Fitting an antibody to the mixed surface of a DUF2958 protein

A surface that mixes aromatic rings, charges and exposed backbone poses a chemical problem: a binder must cover the greasy parts while replacing the water stripped from the polar ones. The target here, a DUF2958 domain-containing protein from Flavobacteriaceae, presented such a surface across several strands and their neighbouring loops and helices.

Target sequence: MKLINDELTKRFKEVGRQNKNPLVIAKFFDPAGSATWYATEYDGETNICFGYVTGLAFDEWGSFSITELEAIKRPFGLTIERDIHFKEIPFNTLMNTNF

The binder was an antibody Fv, with heavy chain (HC) and light chain (LC) residues numbered sequentially along each chain rather than by an antibody convention.

Starting design: VH: QVQLPESGPRLVKPSETLSLTCSVSGESIDSSDDYWTWIRQHPGKGLEWIGNINFREFTNYSPSLKTRLTISIDTSKNQFYLRLNSATAADTAVYYCARQEAHRRRVVRLAKIISVWGQGTTVTVSS VL: DIVMTQSPLSLPVTPGEPASISCRSSQSLVDSFFETYIDWYLQKPGQSPQLLIYLTSNRASGVPDRFSGSGSGTYFTLKISRVEAEDVGVYYCMQIRRGIRTFGQGTKVEIK

Modelled complex:
């Protein structure tokens, strides 16, 4: 599945670099597990996001490659997916609402 | 060439606050992939992770210390800090600050390695 | 929550001989595809700790290939194929779970 489309690329550019309570613009997830990637910034030249990764060992902020996420193969032909129903939300609000 | 000297009082009285500063040089503390870390080592014993902080002030704290612990960061001074309230003799240790950085070996699971350590500073909690 | 148990706690060695240190986690890691790896650190006498192995099996920069790491699930091993005098010190495993780092108790390796 293509994780970032032209609409998201434009939106990431509009928002730009962010500070302490960043707007979460996109959510990617492993449908066969618990891993979730919350993206707040994206560089279209490198295809790298900055965001918060949870459901793995280190539940921490950091960079992650969209190219590598798209290459992941999971059981039964599953791949990492974008949550198409996800609505932008400030990170601190997201953490209070879902955790 | 990153250096992480620890500084602060070597002697702290019981019930007072243990306060340390880590002065970072050779690298800017506001790098988006870095966490800045405190670790301690009790006399004749092993390493104990205390907690970390990133440039946006997101923290992770050791559960055993969380109620007494504050880690803060000042990007304009390129420093980060440890405060541990209500000190006891059990807090006597060598305190290290350290850089936790992302290693690009596996991008999906960024390796979060503690690659650079300060030289350590001994803090004694005693009357 | 997580307890990391190292064995042995003291390991006297003869130079040129192999050595093996184990580390056991009290809980299974979250997901074997994305599972928490452990790291290994060495603290040589009078020095700050240094990284040896990250993500279970990857040697850090400058670490000789006589050091190797392996394991999965709850059980992890660090091996030294031929111990050298410079390898003395205390070895620590460390794991990460939900941003919390936990060290094992340490294994003191010394020349007998």
């Amino acid at each position: 599945m293509k994780l970032i489309n032209d609409e998201l690329t434009k939106r990431f550019k509009e928002v730009g670099r962010q500070n302490k309570n960043p707007l979460v613009i996109a959510k990617f997830f492993d449908p066969a597990g618990s891993a979730t990637w919350y993206a707040t910034e994206y560089d279209g030249e490198t295809n790298i996001c900055f965001g918060y990764v949870t459901g793995l060992a280190f539940d921490e902020w950091g960079s992650f490659s969209i190219t590598e996420l798209e290459a992941i193969k999971r059981p039964f032909g599953l791949t990492i997916e974008r949550d198409i129903h996800f609505k932008e939300i400030p990170f601190n609000t997201l953490m209070n609402t879902n955790f | 060439q990153v250096q992480l000297p620890e500084s602060g009082p070597r002697l702290v009285k019981p019930s007072e606050t243990l306060s340390l500063t880590c002065s970072v040089s050779g690298e800017s503390i506001d790098s988006s992939d870095d966490y800045w870390t405190w670790i301690r080592q009790h006399p004749g014993k092993g390493l104990e992770w205390i907690g970390n902080i990133n440039f946006r002030e997101f923290t992770n704290y050791s559960p055993s210390l969380k109620t007494r612990l504050t880690i803060s960061i000042d990007t304009s001074k390129n420093q980060f800090y440890l405060r541990l309230n209500s000190a006891t003799a059990a807090d006597t240790a060598v305190y290290y600050c350290a850089r936790q950085e992302a290693h690009r070996r596996r991008v999906v699971r960024l390796a979060k390695i503690i690659s650079v350590w300060g030289q350590g500073t001994t803090v004694t909690v005693s009357s | 929550d997580i307890v990391m148990t190292q064995s042995p706690l003291s390991l006297p060695v003869t130079p040129g001989e192999p050595a093996s240190i184990s580390c056991r986690s009290s809980q299974s890691l979250v997901d074997s595809f994305f599972e928490t790896y452990i790291d290994w650190y060495l603290q040589k006498p009078g020095q700050s700790p240094q990284l040896l192995i990250y993500l279970t099996s990857n040697r850090a920069s400058g670490v000789p290939d006589r050091f190797s790491g392996s394991g999965s699930g709850t059980y992890f091993t660090l091996k030294i194929s031929r111990v050298e005098a410079e390898d003395v010190g205390v070895y620590y495993c460390m794991q990460i779970r939900r941003g919390i780092r936990t060290f094992g108790q340490g294994t003191k390796v010394e020349i007998k």

All structures were modelled, so every effect on binding is a prediction rather than a measurement. Each round altered the reference, meaning the best design so far, and was compared with it.

Round 1 tested HC F58M. Taken alone, this variant was predicted to bind less tightly than the reference. In CDR-H2, Phe58 had rested against target Trp61 and Phe91. Methionine kept Trp61 and reached Pro22 but lost Phe91, suggesting that a flat ring bridged the two aromatics better than a flexible chain.

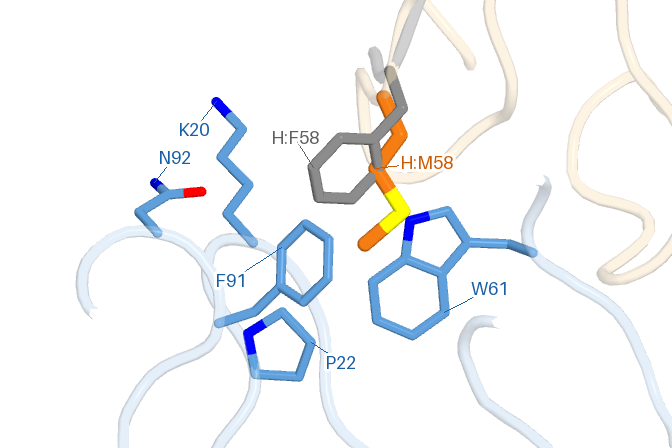
HC F58M near target Pro22, Trp61 and Phe91, with the old side chain gray, the new one orange and target residues blue. The close-ups each come from a single predicted structure, whose polar contacts are dashed; the description keeps to bonds found in a majority of the models.

In round 2, introducing HC Y35D + LC R97S lowered predicted binding. Tyr35 of CDR-H1 had lain against target Glu60 and hydrogen-bonded to the Trp61 backbone. Aspartate did neither and put a negative charge beside Glu60. LC Ser97 gained a hydrogen bond to the target Ala57 backbone, which arginine had only grazed. Repulsion was a plausible cause, though neither substitution was tested separately.

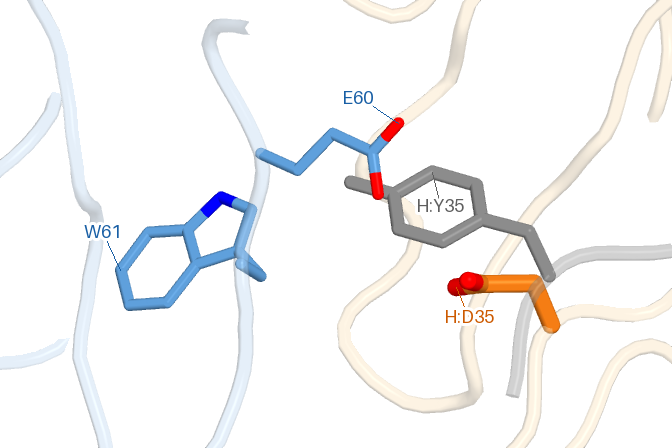
HC Y35D beside target Glu60 and Trp61.

Once HC F58Y + K112I was introduced in round 3, the modelled interaction weakened greatly. Tyr58 contacted target Pro22 and Trp61 but not Phe91. In CDR-H3, Lys112 had touched target Phe58, formed a salt bridge with Glu60 and hydrogen-bonded to the Trp61 backbone. Isoleucine retained only the nonpolar contact, so the missing polar bonds may have been costly.

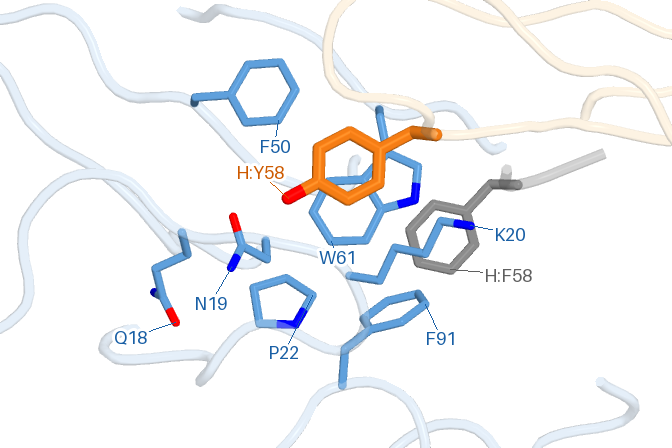
HC F58Y among target Pro22, Trp61 and Phe91.

With HC Y35N + LC I96W in round 4, predicted affinity decreased. Asn35 made no lasting target contact, while Trp96 in CDR-L3 leaned on target Phe58 as isoleucine had. This time no like charge was involved, hinting that the tyrosine's own contacts mattered, although the bulky tryptophan could have contributed.

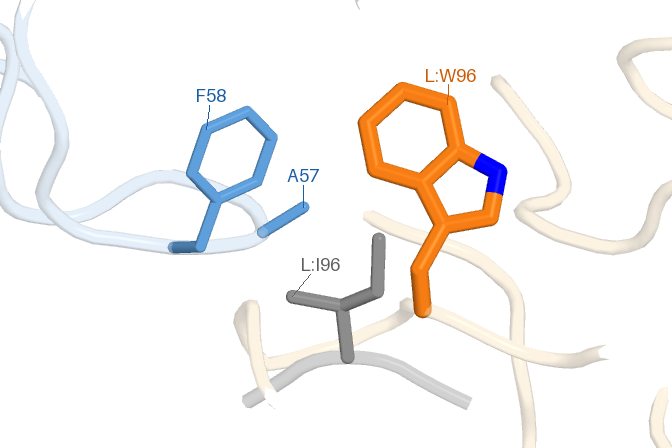
LC I96W next to target Ala57 and Phe58.

Computed affinity after LC G99K, in round 5, turned out much lower. Gly99 of CDR-L3 had formed a main-chain hydrogen bond with target Ala57. Lysine traded this for contact with target Phe58, and the bond from HC Gln100 to target Glu60 also vanished. Glycine probably allowed a close approach or backbone shape that lysine could not match.

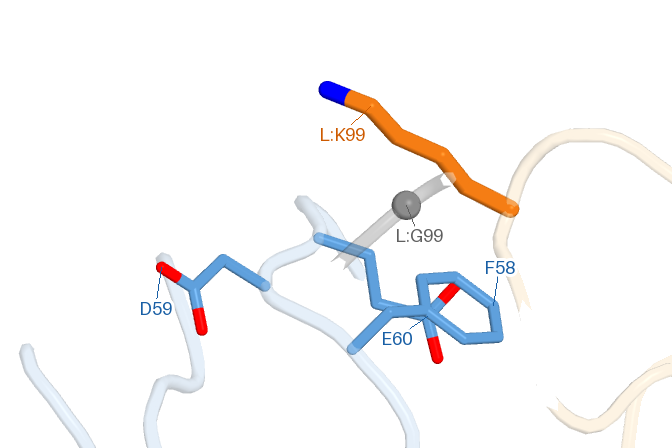
LC G99K near target Phe58, Asp59 and Glu60.

The round 6 variant, HC R106L, was expected to bind about as tightly as the reference. Arg106 of CDR-H3 had only brushed target Glu68, and leucine found no stable partner, so little was apparently at stake. The starting design remained the reference.

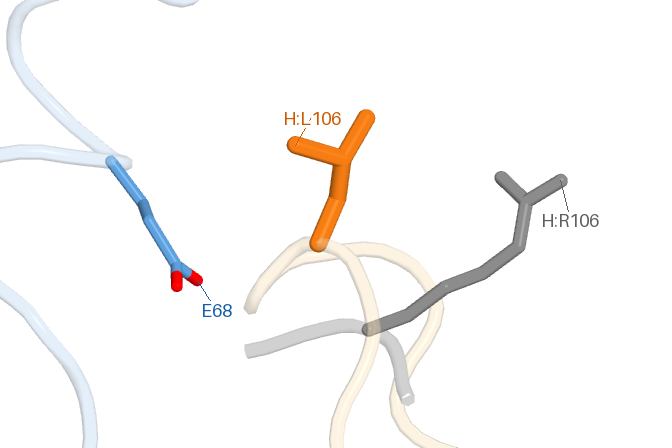
HC R106L near target Glu68.

Introducing LC I96V + G99M in round 7 sharply lowered predicted binding. The smaller Val96 scarcely reached target Ala57 and Phe58, while Met99 exchanged the Ala57 hydrogen bond for contact with Phe58. HC Gln100 and Lys112 lost their polar bonds to target Glu60. The echo of round 5 suggested trouble from adding a side chain at 99, whether charged or not, though valine's share was unknown.

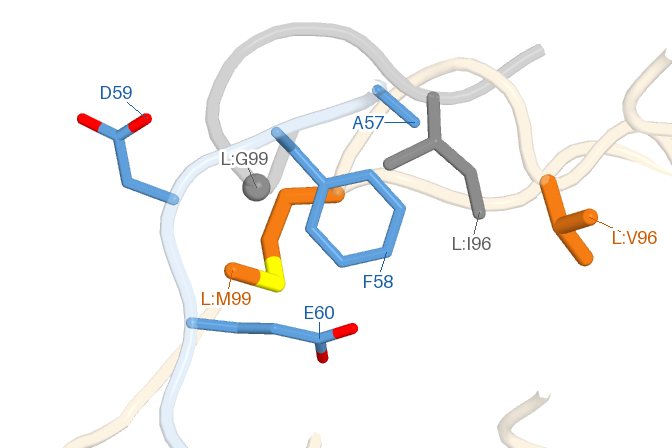
LC I96V + G99M beside target Ala57, Phe58, Asp59 and Glu60.

Once HC K112H was introduced in round 8, the predicted interaction became far weaker. Histidine hydrogen-bonded to target Glu60 and the Trp61 backbone, but lacked lysine's salt bridge and Phe58 contact. Backbone bonds to target Ser63 and Ala57 disappeared elsewhere. Together with round 3, this suggested that lysine's reach and charge were hard to replace.

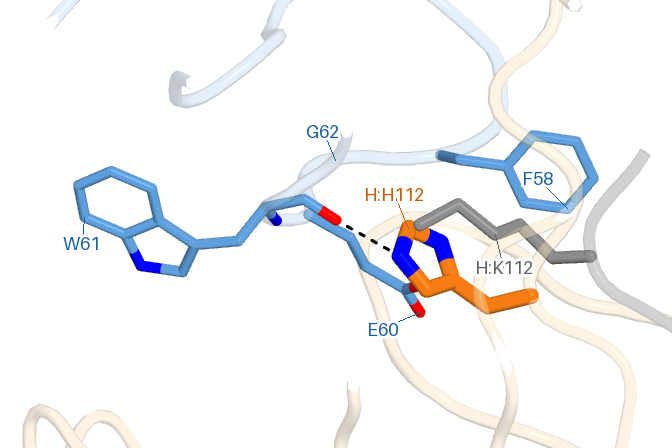
HC K112H among target Phe58, Glu60, Trp61 and Gly62.

Modelled affinity following HC R56T + LC G99R, in round 9, decreased steeply. Arg56 of CDR-H2 had engaged the target's Gln18 backbone, Glu41 carboxylate and Phe50 ring, whereas threonine merely skimmed Asn19 and Trp61. LC Arg99 met target Phe58 instead of bonding to Ala57, and the binder shifted on the target. Either substitution could have been responsible.

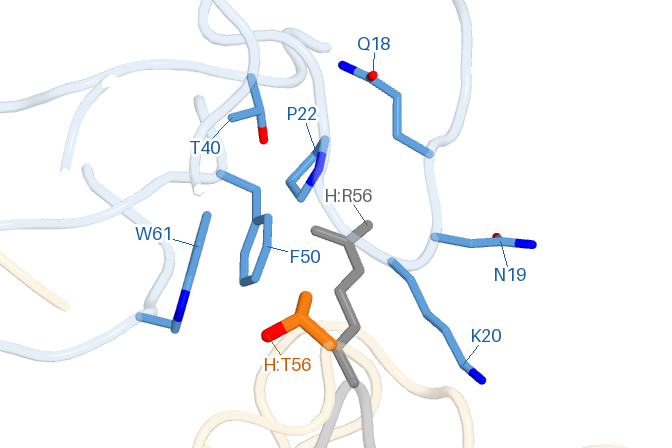
HC R56T near target Gln18, Asn19, Phe50 and Trp61.

In round 10, predicted affinity with HC D33W came out much lower. Asp33 of CDR-H1 had hydrogen-bonded to both the backbone and side chain of target Ser63. The variant could not be placed reliably, so its contacts were unknown. A large indole presumably fitted poorly where a small carboxylate had sat.

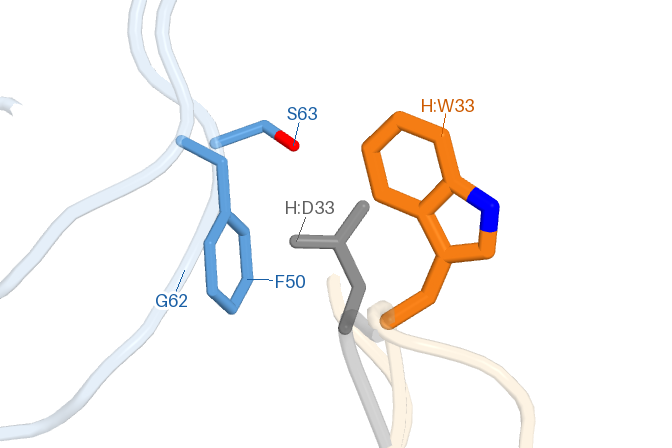
HC D33W, laid onto the reference pose, near target Phe50, Gly62 and Ser63.

The round 11 variant, HC F58Y + V107I, was predicted to bind more tightly and became the reference. Tyr58 held both target Trp61 and Phe91 and added a hydrogen bond to the Asn21 backbone. In CDR-H3, Ile107 gave up valine's contacts with target Ser65 and Glu68 and lightly touched Ile72. The added bond was an attractive explanation, but tyrosine had sat differently alongside K112I in round 3, and neither substitution here could be credited alone.

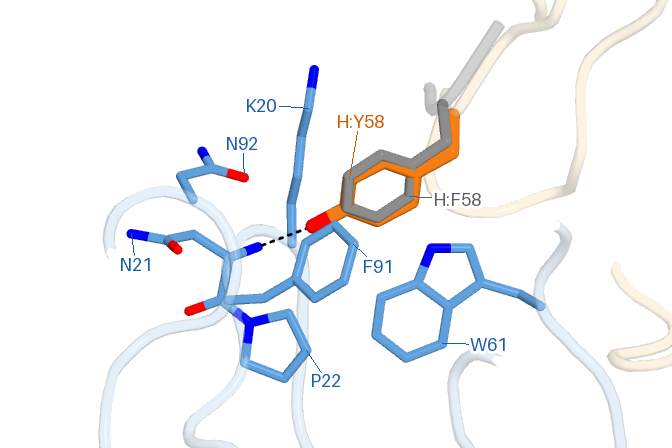
HC F58Y with target Asn21, Trp61, Phe91 and Asn92.

Introducing HC R56L in round 12 raised predicted binding, and it too was carried forward. Leucine surrendered arginine's bonds to target Gln18 and Glu41, kept contact with Asn19 and Phe50, and added Trp61. Covering these rings apparently outweighed a salt bridge, whose benefit can be offset by the cost of removing water from its charges.

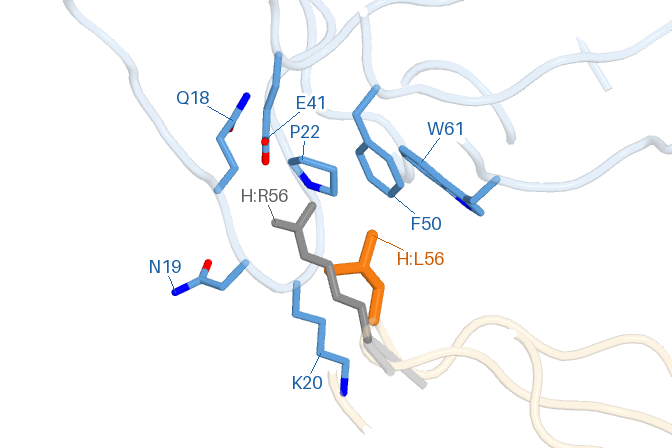
HC R56L among target Asn19, Glu41, Phe50 and Trp61.

Once HC L110W was introduced in round 13, the modelled interaction persisted roughly unaltered. Leu110 of CDR-H3 had nestled against target Val53, Gly62 and Ser63, while tryptophan made only glancing contacts with Phe58, Ser63, Phe64 and Glu68. The contacts did not explain why this looser fit cost so little. The reference kept leucine.

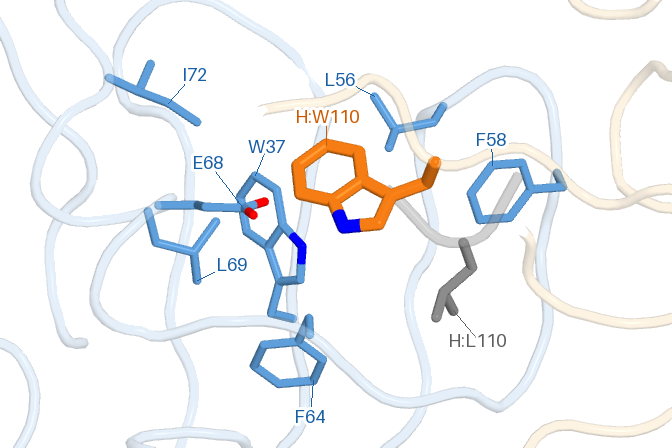
HC L110W near target Phe58, Phe64 and Glu68.

With HC Y35S + LC G99H in round 14, predicted affinity fell far below that of the reference. Ser35 lost the tyrosine's hold on target Glu60 and Trp61, and LC His99 touched target Phe58 in place of the Ala57 hydrogen bond. Both losses resembled earlier ones, but their effects could not be separated.

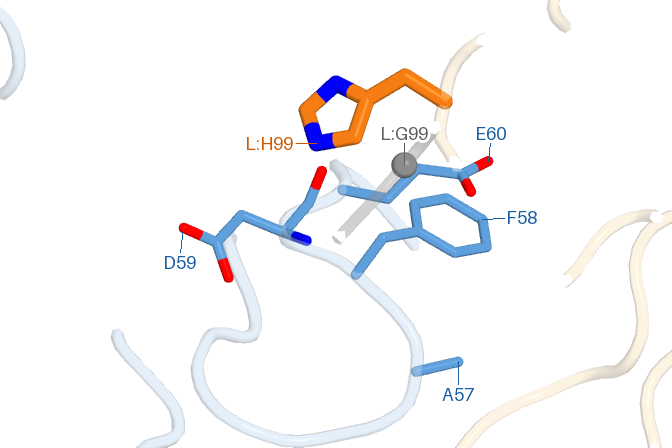
LC G99H beside target Ala57, Phe58, Asp59 and Glu60.

Computed affinity following HC L56I, in round 15, turned out lower. Isoleucine kept target Asn19 and Trp61 but exchanged Phe50 for Pro22. Hydrogen bonds from HC Tyr58, HC Gln100 and LC Gly99 to target Asn92, Glu60 and Ala57, respectively, were also lost. Since the two residues are isomers, shape probably mattered: like threonine, isoleucine branches next to the backbone, and neither covered Phe50.

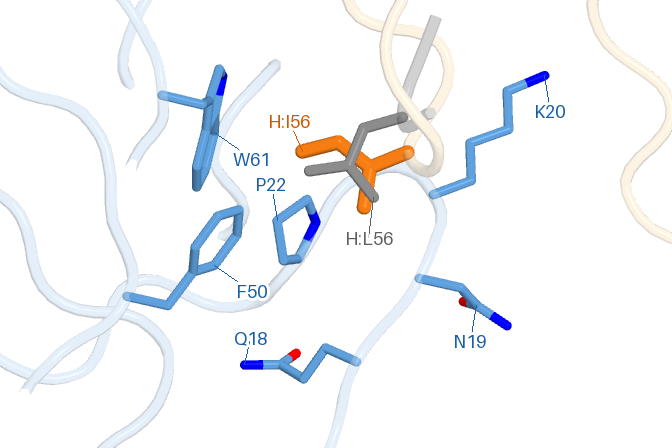
HC L56I among target Asn19, Pro22, Phe50 and Trp61.

The best design overall came from round 12 and carried HC R56L + F58Y + V107I. It was predicted to bind far better than the starting design, with a confidently modelled interface.

Final design: VH: QVQLPESGPRLVKPSETLSLTCSVSGESIDSSDDYWTWIRQHPGKGLEWIGNINFLEYTNYSPSLKTRLTISIDTSKNQFYLRLNSATAADTAVYYCARQEAHRRRIVRLAKIISVWGQGTTVTVSS VL: DIVMTQSPLSLPVTPGEPASISCRSSQSLVDSFFETYIDWYLQKPGQSPQLLIYLTSNRASGVPDRFSGSGSGTYFTLKISRVEAEDVGVYYCMQIRRGIRTFGQGTKVEIK

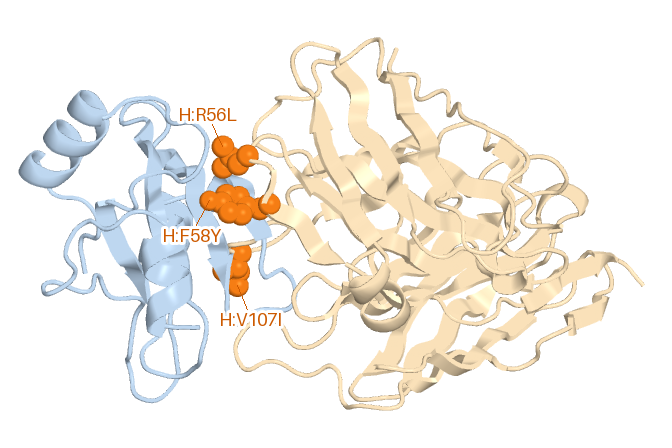
The final complex, with the target pale blue, the binder pale orange and side chains that differ from the start shown as orange spheres.

For this target, the predictions favored well-shaped nonpolar cover over Phe50, Trp61 and Phe91. That meant leucine at HC 56, rather than arginine or isoleucine, and an aromatic ring at HC 58, where tyrosine also bonded to target Asn21 and Asn92. The best design had isoleucine at HC 107, against target Ile72, though its separate contribution was unknown.

Along target residues 57 to 63, the predictions favored precise polar partners: HC Asp33 for Ser63, HC Tyr35 and Lys112 for the Trp61 backbone, and LC Gly99 for the Ala57 backbone. In the final model, target Glu60 was bonded by HC Gln100 and LC Arg101 and no longer by HC Lys112, so that lysine's value may extend beyond its charge. HC 106 and 110 each tolerated the one substitution tried. The changes the predictions argued against were bulk at HC 33, loss of lysine at HC 112, a side chain at LC 99 and, less certainly, small or acidic residues at HC 35.